# Side-chain recognition between a nanobody and a bacterial DUF3052 protein

Target, a bacterial DUF3052 domain-containing protein: MAGYSGKSLVDKLGIKPRTRIAILNAPRGYRKTLGKLPPGVTVTATASGSFPFIHFFTPSRDILEAQLSALLRALAPAGTLWISWPKKSSGVETDITEDVVRAVALPTGLVDVKVAAIDGVWSGLKLVRRLKNRT

Starting nanobody (VHH): EVQLVESGGGTVQPGGSLRLSCEVSGTGFIILEMGWDRQAPGKQRELVATIIGDRRLKYADSVKGRFAISRDKDKNTVYLEMNNLKPEDTAVYYCDVYIFGLRRVRTEDSWGQGTQVTVSS

Structure prediction before any mutation:
Amino acid sequence: MAGYSGKSLVDKLGIKPRTRIAILNAPRGYRKTLGKLPPGVTVTATASGSFPFIHFFTPSRDILEAQLSALLRALAPAGTLWISWPKKSSGVETDITEDVVRAVALPTGLVDVKVAAIDGVWSGLKLVRRLKNRT
Amino acid sequence: EVQLVESGGGTVQPGGSLRLSCEVSGTGFIILEMGWDRQAPGKQRELVATIIGDRRLKYADSVKGRFAISRDKDKNTVYLEMNNLKPEDTAVYYCDVYIFGLRRVRTEDSWGQGTQVTVSS
């Protein structure tokens, strides 16, 4: 994944130039895994403000449930929220699956767009607001 | 809170072996990664080995083939088996962990006080 010249993780995630993004609770070395960011991207490790792109990592369902409203308050109306959890195959303790992420997120007015591998340990689900909820 | 207790350091001759241990205790967190760093006199701290979960291993190039990291997740203990030790392996070795805090909703590093490894003739 990292170092592959054809398609980058940045492109897969949809990170655009001149974008203020939030990356929350990322694993060690995640910035190396992302590689070169587009020009003008600024990265914040907190959800303070309004962001067109948020990527939230958690192994805990309770934490996801507790934080989701704050993530939504920080997400711009047309923004993308990526939620990532450890793959079962990673050996990292987790009570999150793809279906759990959907069960927690969809009732809040988000819709799932696609699932992707982030790296060998983490999976991600791309979420956006339903069109009716973007205002 | 997390507590880290390292052991197993000491003095050995070149070509010798040591096994370092680090027991991680406490509640309210999930261990994402466990590992070992080292710092030799006058040098920067460097990564030696890391285990993510219970199976994804990373090693510094200088120790590949000689060192082996492993984990006993029942005891939250990480080990570093060091074989064919060389004088350049002389350093203070630090256990570190990368955790997700169940009560604080954040990731963080924690590391111990270190254990001295000395390789001398």
């Amino acid at each position: 994944m990292a170092g592959y010249s054809g398609k980058s993780l940045v492109d897969k995630l949809g990170i655009k130039p001149r974008t203020r993004i939030a990356i929350l609770n990322a694993p060690r070395g995640y910035r190396k895994t992302l590689g070169k960011l587009p020009p003008g991207v600024t990265v914040t490790a907190t959800a303070s403000g309004s962001f067109p792109f948020i990527h939230f990592f958690t192994p805990s369902r309770d934490i996801l449930e507790a934080q989701l409203s704050a993530l939504l308050r920080a997400l711009a109306p047309a923004g993308t929220l990526w939620i990532s959890w450890p793959k079962k195959s990673s050996g990292v303790e987790t009570d999150i699956t793809e279906d759990v992420v959907r069960a927690v997120a969809l009732p809040t007015g988000l819709v799932d767009v696609k699932v992707a591998a982030i790296d060998g340990v983490w999976s991600g689900l791309k979420l956006v607001r339903r069109l009716k909820n973007r205002t | 809170e997390v507590q880290l207790v390292e052991s197993g350091g000491g003095t050995v001759q070149p070509g010798g072996s040591l096994r370092l241990s680090c027991e991680v205790s406490g509640t309210g967190f999930i261990i994402l990664e466990m590992g070992w760093d080292r710092q030799a006199p006058g040098k920067q701290r460097e990564l030696v080995a890391t285990i993510i979960g219970d199976r994804r291993l990373k090693y510094a190039d200088s120790v590949k083939g000689r060192f082996a990291i492993s984990r006993d997740k029942d005891k939250n203990t990480v080990y570093l088996e060091m074989n064919n030790l060389k004088p350049e392996d002389t350093a203070v070795y630090y256990c570190d962990v990368y955790i997700f805090g169940l009560r604080r909703v954040r990731t963080e590093d924690s590391w111990g006080q270190g254990t001295q490894v000395t390789v001398s003739s």

The site consists largely of loops. The nanobody's CDR3 covers target Asn25 to Arg28 and reaches Pro59, Ile63 and Gln67, with binder Asp96 and Asp109 forming salt bridges to Arg28. CDR1 touches target Arg28 and Pro59, while CDR2 meets Ser89, Ser90, Gly120 and Val121.

Every binding effect described here, like every structure, is predicted by computation and has not been measured. Residues are numbered sequentially along each chain, without an antibody numbering scheme. All changes are in the binder, and each mutant is built on and compared with the reference, the best design so far.

## 1. G53N+Y98E+L102M

The predicted effect of G53N+Y98E+L102M is strongly negative. In the reference, Tyr98 of CDR3 lies against target Pro27 and Arg28 and hydrogen-bonds to the backbone of Ala26. Gly53 in CDR2 grazes target Ser90 to Val92, and Leu102 in CDR3 grazes Ser60 and Ile63.

The mutant cannot be placed reliably on the target. Glutamate lacks the ring that supplies tyrosine's packing, but any of the changes could be responsible.

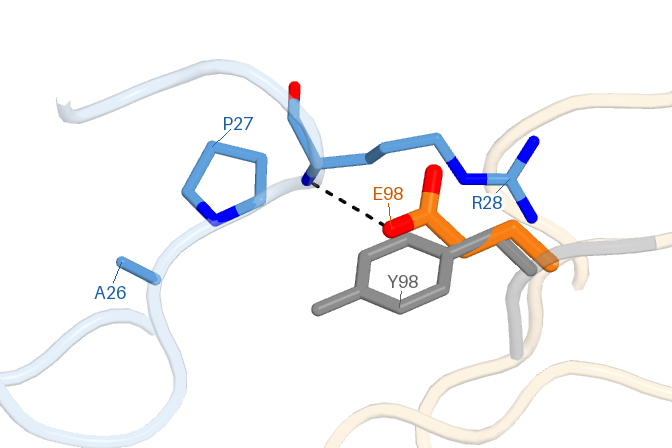
Y98E beside target Ala26, Pro27 and Arg28, with the old side chain gray, the new one orange and target residues blue. Each close-up shows one of several predicted models, with close polar atoms joined by dashes; only those that persist from model to model count as bonds in the text.

## 2. I52T+V105G+R106K

Predicted affinity is higher with I52T+V105G+R106K. In CDR2, the smaller Thr52 keeps isoleucine's contact with target Val121. In CDR3, Gly105 gives up valine's packing against target Phe56, Ile63 and Gln67 and makes a backbone hydrogen bond to Asn25, a residue that Lys106, like the arginine before it, only brushes.

Elsewhere, the backbone of binder Arg104 gains a hydrogen bond to target Gln67, while binder Glu33 and Arg55 lose their packing against Arg28 and Ser89, respectively. Glycine's flexibility may let CDR3 settle into better backbone bonding, although its contribution is not isolated. This mutant becomes the reference.

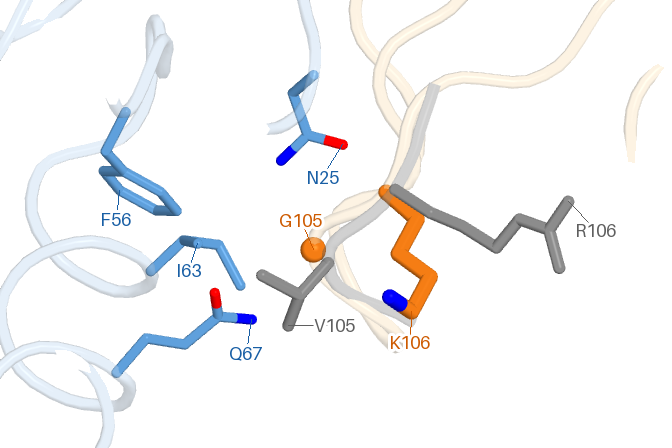
V105G+R106K with target Asn25, Phe56, Ile63 and Gln67.

## 3. E33G

E33G alone brings a large predicted loss. Glu33 in CDR1 has only marginal contact with target Arg28 in the reference, and the mutant yields no dependable complex, so the contacts do not explain the size of the effect. The carboxylate may attract Arg28 without close packing, or glycine may loosen the end of CDR1.

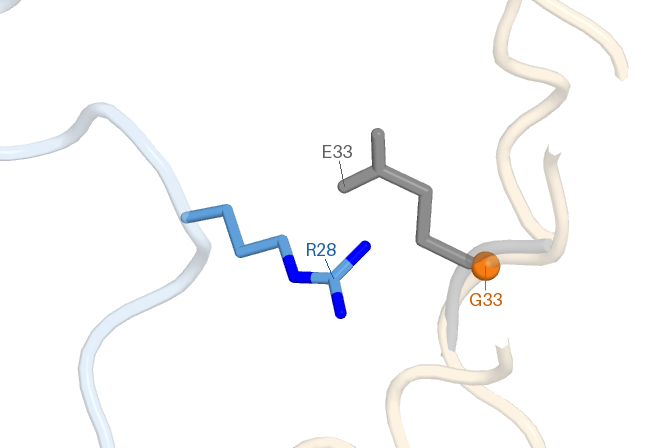
E33G near target Arg28, with the mutant superimposed on the reference pose.

## 4. R56S+Y98Q+T107E

R56S+Y98Q+T107E is predicted to be severely damaging. In the reference, Arg56 of CDR2 hydrogen-bonds to the backbone of target Gly120. Thr107 of CDR3 rests against target Asn25 and bonds to it through its own backbone, while Tyr98 covers target Pro27 and Arg28.

The new contacts are uncertain. Losing the aromatic ring and putting a charge beside Asn25 are both plausible costs.

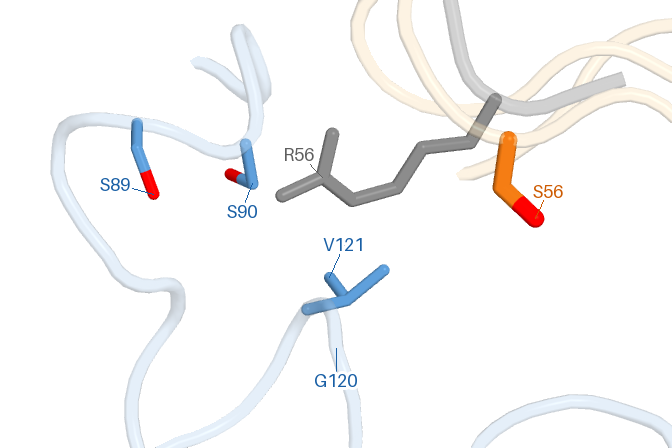
R56S overlaid on the reference pose, near target Ser89, Ser90, Gly120 and Val121.

## 5. L32G+T52K+R104W

With L32G+T52K+R104W, predicted affinity is far lower. Glycine removes the CDR1 leucine side chain that lies against target Trp122, and lysine puts a long, charged chain where Thr52 meets the nonpolar target Val121. Binder Arg104 bonds to target Gln67 through its backbone, which tryptophan could in principle also do. No trustworthy arrangement emerges, but the first two changes are the easier to read as harmful.

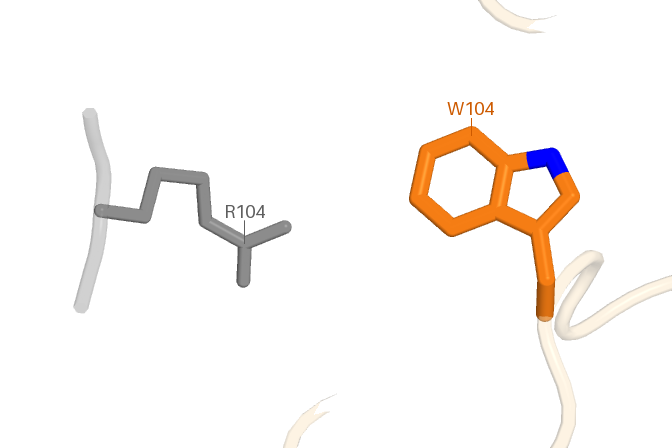
R104W overlaid on the reference pose, with no target residue near enough to draw.

## 6. I31M+F100W+T107H

A large predicted loss follows I31M+F100W+T107H. Phe100 of CDR3 sits among target Asn25, Thr58, Pro59 and Ile63, where a larger indole may not fit. Histidine could also disturb the contact of binder Thr107 with Asn25, whereas Ile31 of CDR1 hardly reaches target Val92. The mutant's position is too uncertain to distinguish these possibilities.

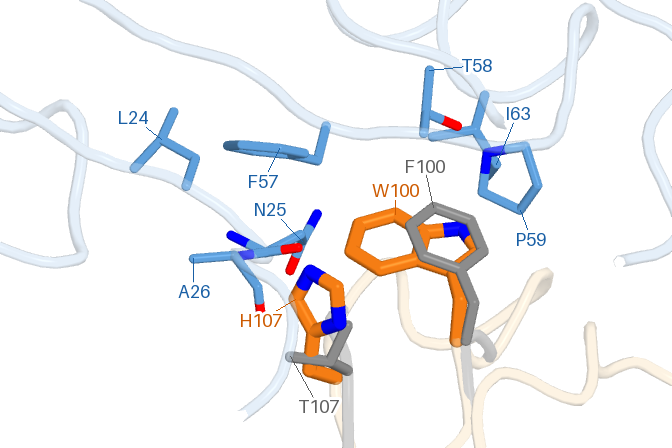
F100W+T107H on the reference pose, with target residues including Asn25, Thr58, Pro59 and Ile63.

## 7. D109T

D109T is predicted to be advantageous. At this CDR3 position, a salt bridge to target Arg28 becomes a hydrogen bond, and the backbone of binder Val97 loses its own bond to that arginine.

These contacts alone do not account for a gain. With binder Asp96 and Glu33 nearby, Arg28 may already have enough negative charge around it, and a small neutral partner may cost less to remove from water. Thr109 is carried forward.

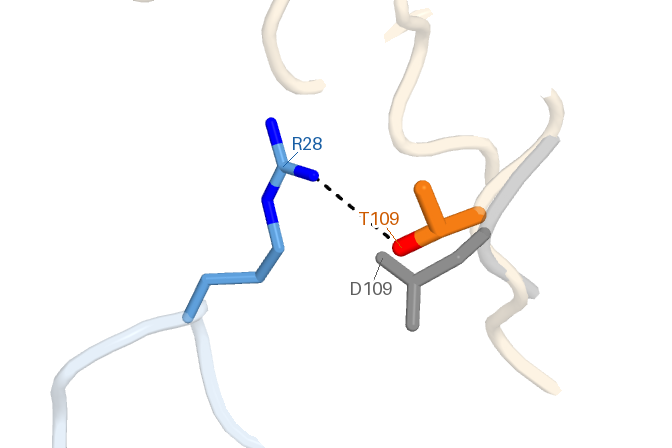
D109T beside target Arg28.

## 8. G53F+Y98H

For G53F+Y98H, the predicted effect is sharply negative. Phenylalanine adds a bulky ring where Gly53 skims target Ser90, Gly91 and Val92. Histidine is shorter than Tyr98 and may not reach the backbone of target Ala26. No well-defined complex results, and either change could contribute.

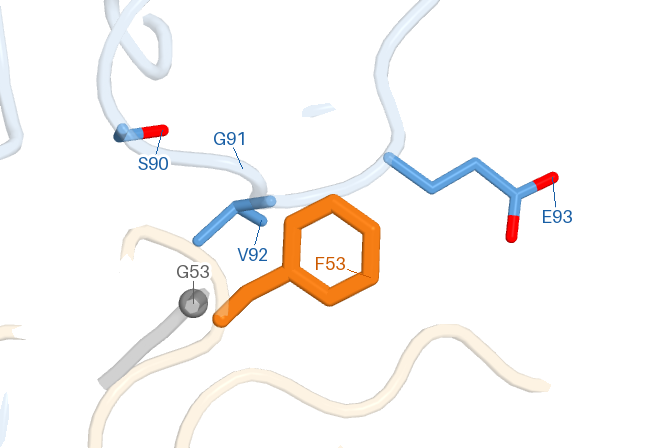
G53F superimposed on the reference pose, beside target Ser90, Gly91, Val92 and Glu93.

## 9. G53H

G53H by itself makes predicted affinity much lower. The mutant again finds no reliable placement, and here position 53 alone is responsible. Glycine's light contact with target Ser90 to Val92 may mean that there is little room for a side chain, or CDR2 may need a backbone shape that favors glycine. Either reading fits the earlier mutants carrying asparagine and phenylalanine here.

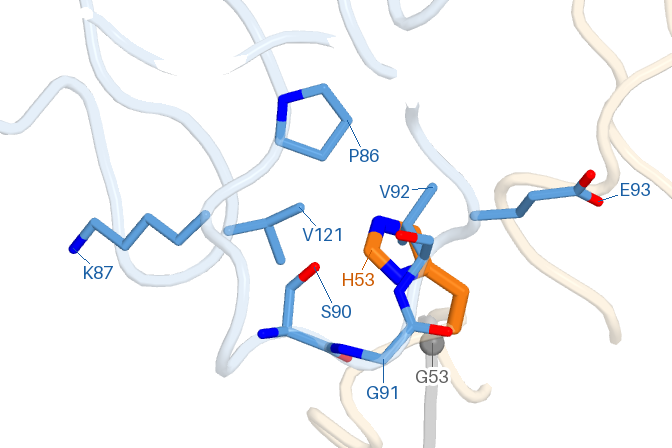
G53H on the reference pose, among target residues including Ser90, Gly91, Val92 and Val121.

## 10. Y98R+F100Y

Y98R+F100Y is predicted to be highly damaging. Arginine brings a positive charge to where Tyr98 lies against target Arg28, inviting repulsion. Tyrosine adds a hydroxyl to the Phe100 ring, whose target neighbors include the nonpolar Pro59 and Ile63. Both explanations are tentative, since the mutant's binding geometry is unresolved.

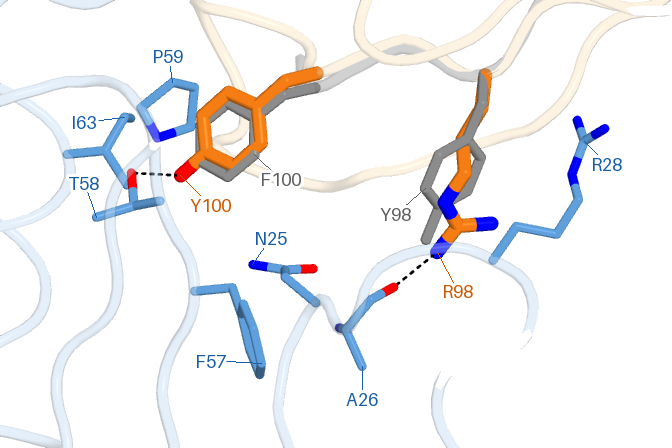
Y98R+F100Y with target residues including Asn25, Arg28, Pro59 and Ile63.

## 11. T52N+Y98Q+T109V

T52N+Y98Q+T109V gives a large predicted loss. Asn52 still meets target Val121. Gln98 still lies against target Pro27 and Arg28, but its hydrogen bond goes to the backbone of Arg28 instead of Ala26. Val109, which has a methyl in place of threonine's hydroxyl, loses the hydrogen bond to Arg28 and scarcely contacts it. A poorer fit around this arginine is a likely cause, even though much of the packing persists.

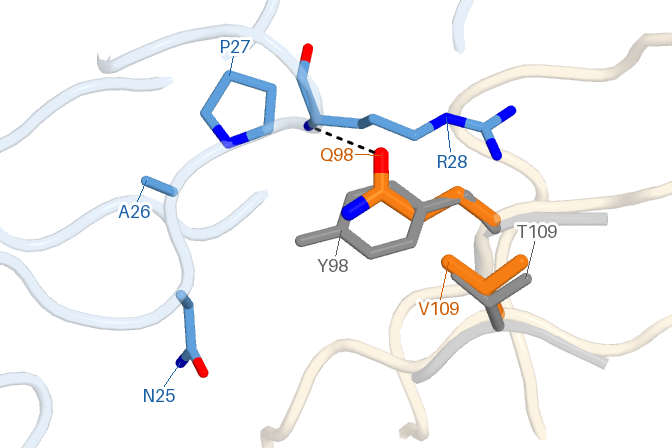
Y98Q+T109V beside target Asn25, Ala26, Pro27 and Arg28.

## 12. L32F+T109F

Predicted affinity is far lower for L32F+T109F. Phe32 keeps leucine's contact with target Trp122 and also reaches Pro59 and Val92. Phe109 lies against target Arg28 but loses threonine's hydrogen bond.

In CDR2, Asp54 takes over from Thr52 against target Val121, and Arg55 loses its bond to the backbone of target Ser89. The added bulk may shift the binder enough to outweigh the new packing.

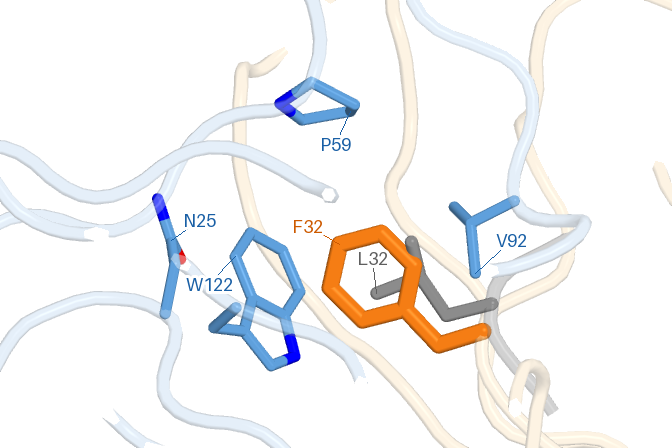
L32F with target Asn25, Pro59, Val92 and Trp122.

## 13. L32A+Y98F+F100V

The predicted effect of L32A+Y98F+F100V is strongly negative. Each change trims a contacting side chain. Ala32 offers less surface to target Trp122, Phe98 lacks the hydroxyl that bonds to target Ala26, and Val100 has no ring to lay against target Pro59 and Ile63. The mutant has no credible docked arrangement, and the cost cannot be divided among the changes.

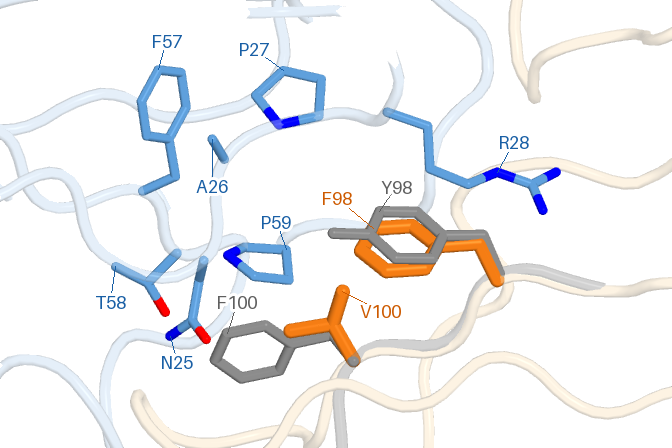
Y98F+F100V overlaid on the reference pose, with target Asn25 to Arg28 and Phe57 to Pro59.

## 14. E108G

E108G is predicted to be tolerated, with essentially no change in affinity. Neither glutamate nor glycine at this CDR3 position makes a persistent contact with the target, although binder Thr107 and Thr109 on either side do. The side chain appears dispensable, but the reference keeps Glu108.

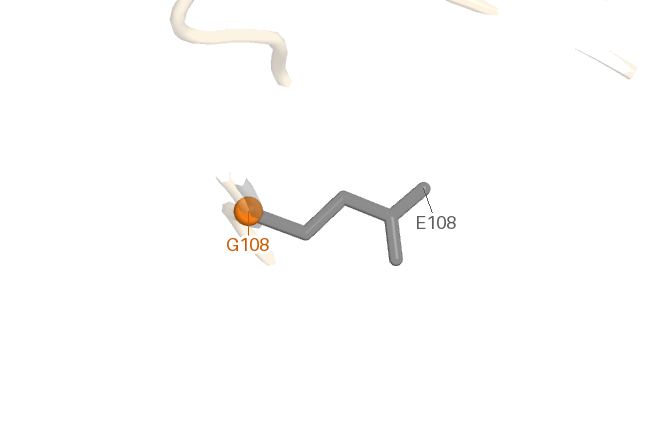
E108G, with no target residue close enough to be shown.

## 15. D54N+R56I

D54N+R56I produces a predicted gain. In CDR2, Asn54 keeps aspartate's backbone-to-backbone hydrogen bond with target Ser90, and now also packs against Ser90 and bonds to the backbone of Ser89. Arg56 only brushes target Gly120 and Val121 in the reference, and Ile56 has no lasting contact.

Binder Arg55 exchanges its bond to Ser89 for packing against Gly120, and binder Lys58 comes near target Lys32, a potentially repulsive pairing. Unlike a carboxylate, the asparagine amide can donate a hydrogen bond to a backbone carbonyl. This may explain the gain, though R56I could contribute. Both changes enter the reference.

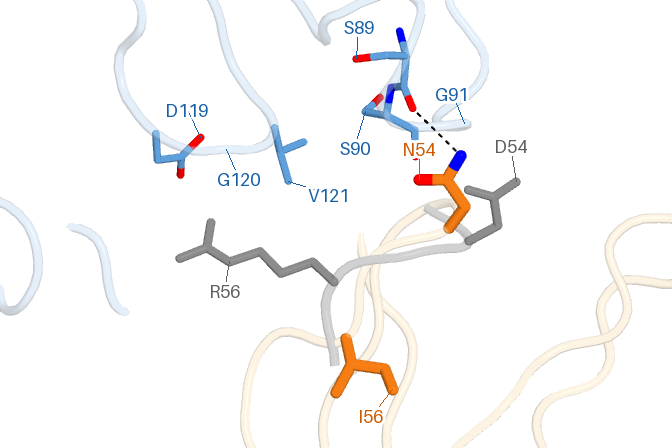
D54N+R56I with target Ser89 to Gly91 and Asp119 to Val121.

## 16. E33Y+T52N+N54S

E33Y+T52N+N54S leads to much lower predicted affinity. In the current reference, Glu33 packs against target Arg28, forms a salt bridge with it and hydrogen-bonds to its backbone. Tyr33 lies against target Pro27 and Arg28 and bonds to Trp122, but cannot pair charges.

Asn52 meets target Val92 instead of Val121, and Ser54 retains only a faint contact with target Ser89 and Ser90. Polar interactions are thus lost in both CDR1 and CDR2, and either loss may matter.

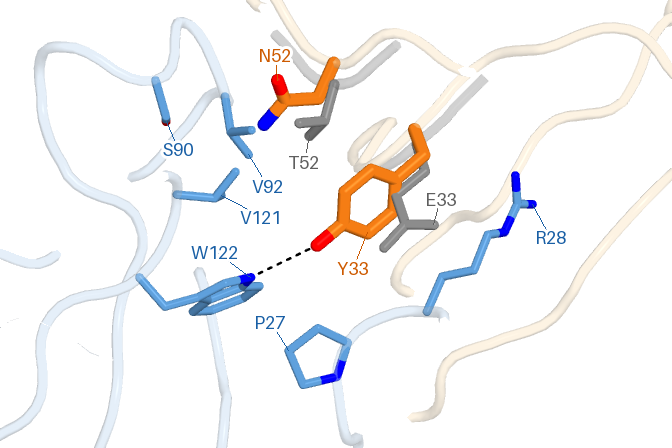
E33Y+T52N with target Pro27, Arg28, Ser90, Val92, Val121 and Trp122.

## The resulting design

The best design is mutant 15, which carries I52T+D54N+R56I+V105G+R106K+D109T. Its predicted affinity is far higher than that of the starting nanobody, and its interface is modelled with confidence.

Final sequence: EVQLVESGGGTVQPGGSLRLSCEVSGTGFIILEMGWDRQAPGKQRELVATITGNRILKYADSVKGRFAISRDKDKNTVYLEMNNLKPEDTAVYYCDVYIFGLRRGKTETSWGQGTQVTVSS

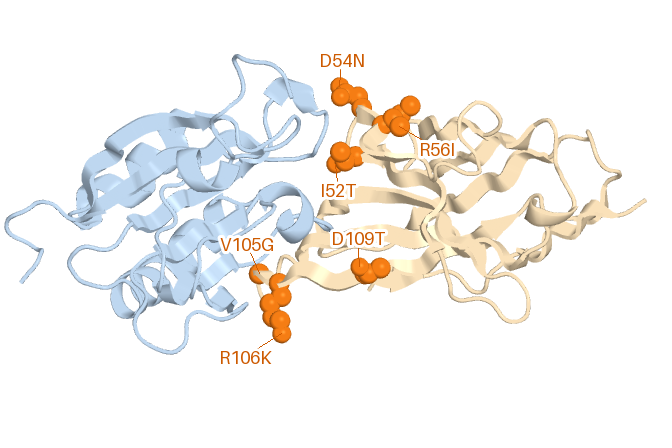
The whole final complex, with the target pale blue, the binder pale orange and side chains that differ from the start as orange spheres.

## What the target wants from a binder

Around target Arg28, the predictions favor acidic side chains at binder positions 33 and 96, tyrosine at 98 and a small, neutral hydrogen-bonding residue at 109. Single changes support Glu33 over glycine and Thr109 over aspartate, while the case for Asp96 rests on its salt bridge alone.

For packing, they favor binder Leu32 against Trp122, Thr52 against Val121, and Ile30 and Phe100 against Pro59. Every mutant that alters Leu32, Tyr98 or Phe100 shows a large predicted loss, though each also carries other changes. Hydrogen bonds involving the backbone complete the interface: Asn54 engages target Ser89 and Ser90, and the CDR3 main chain at Arg104, Gly105 and Thr107 engages target Gln67 and Asn25.

The predictions argue against adding a side chain at Gly53 or removing the acid at 33. Less directly, they disfavor hydrophobic residues at 109, lysine or asparagine at 52, and either larger or smaller side chains at 32 and 100.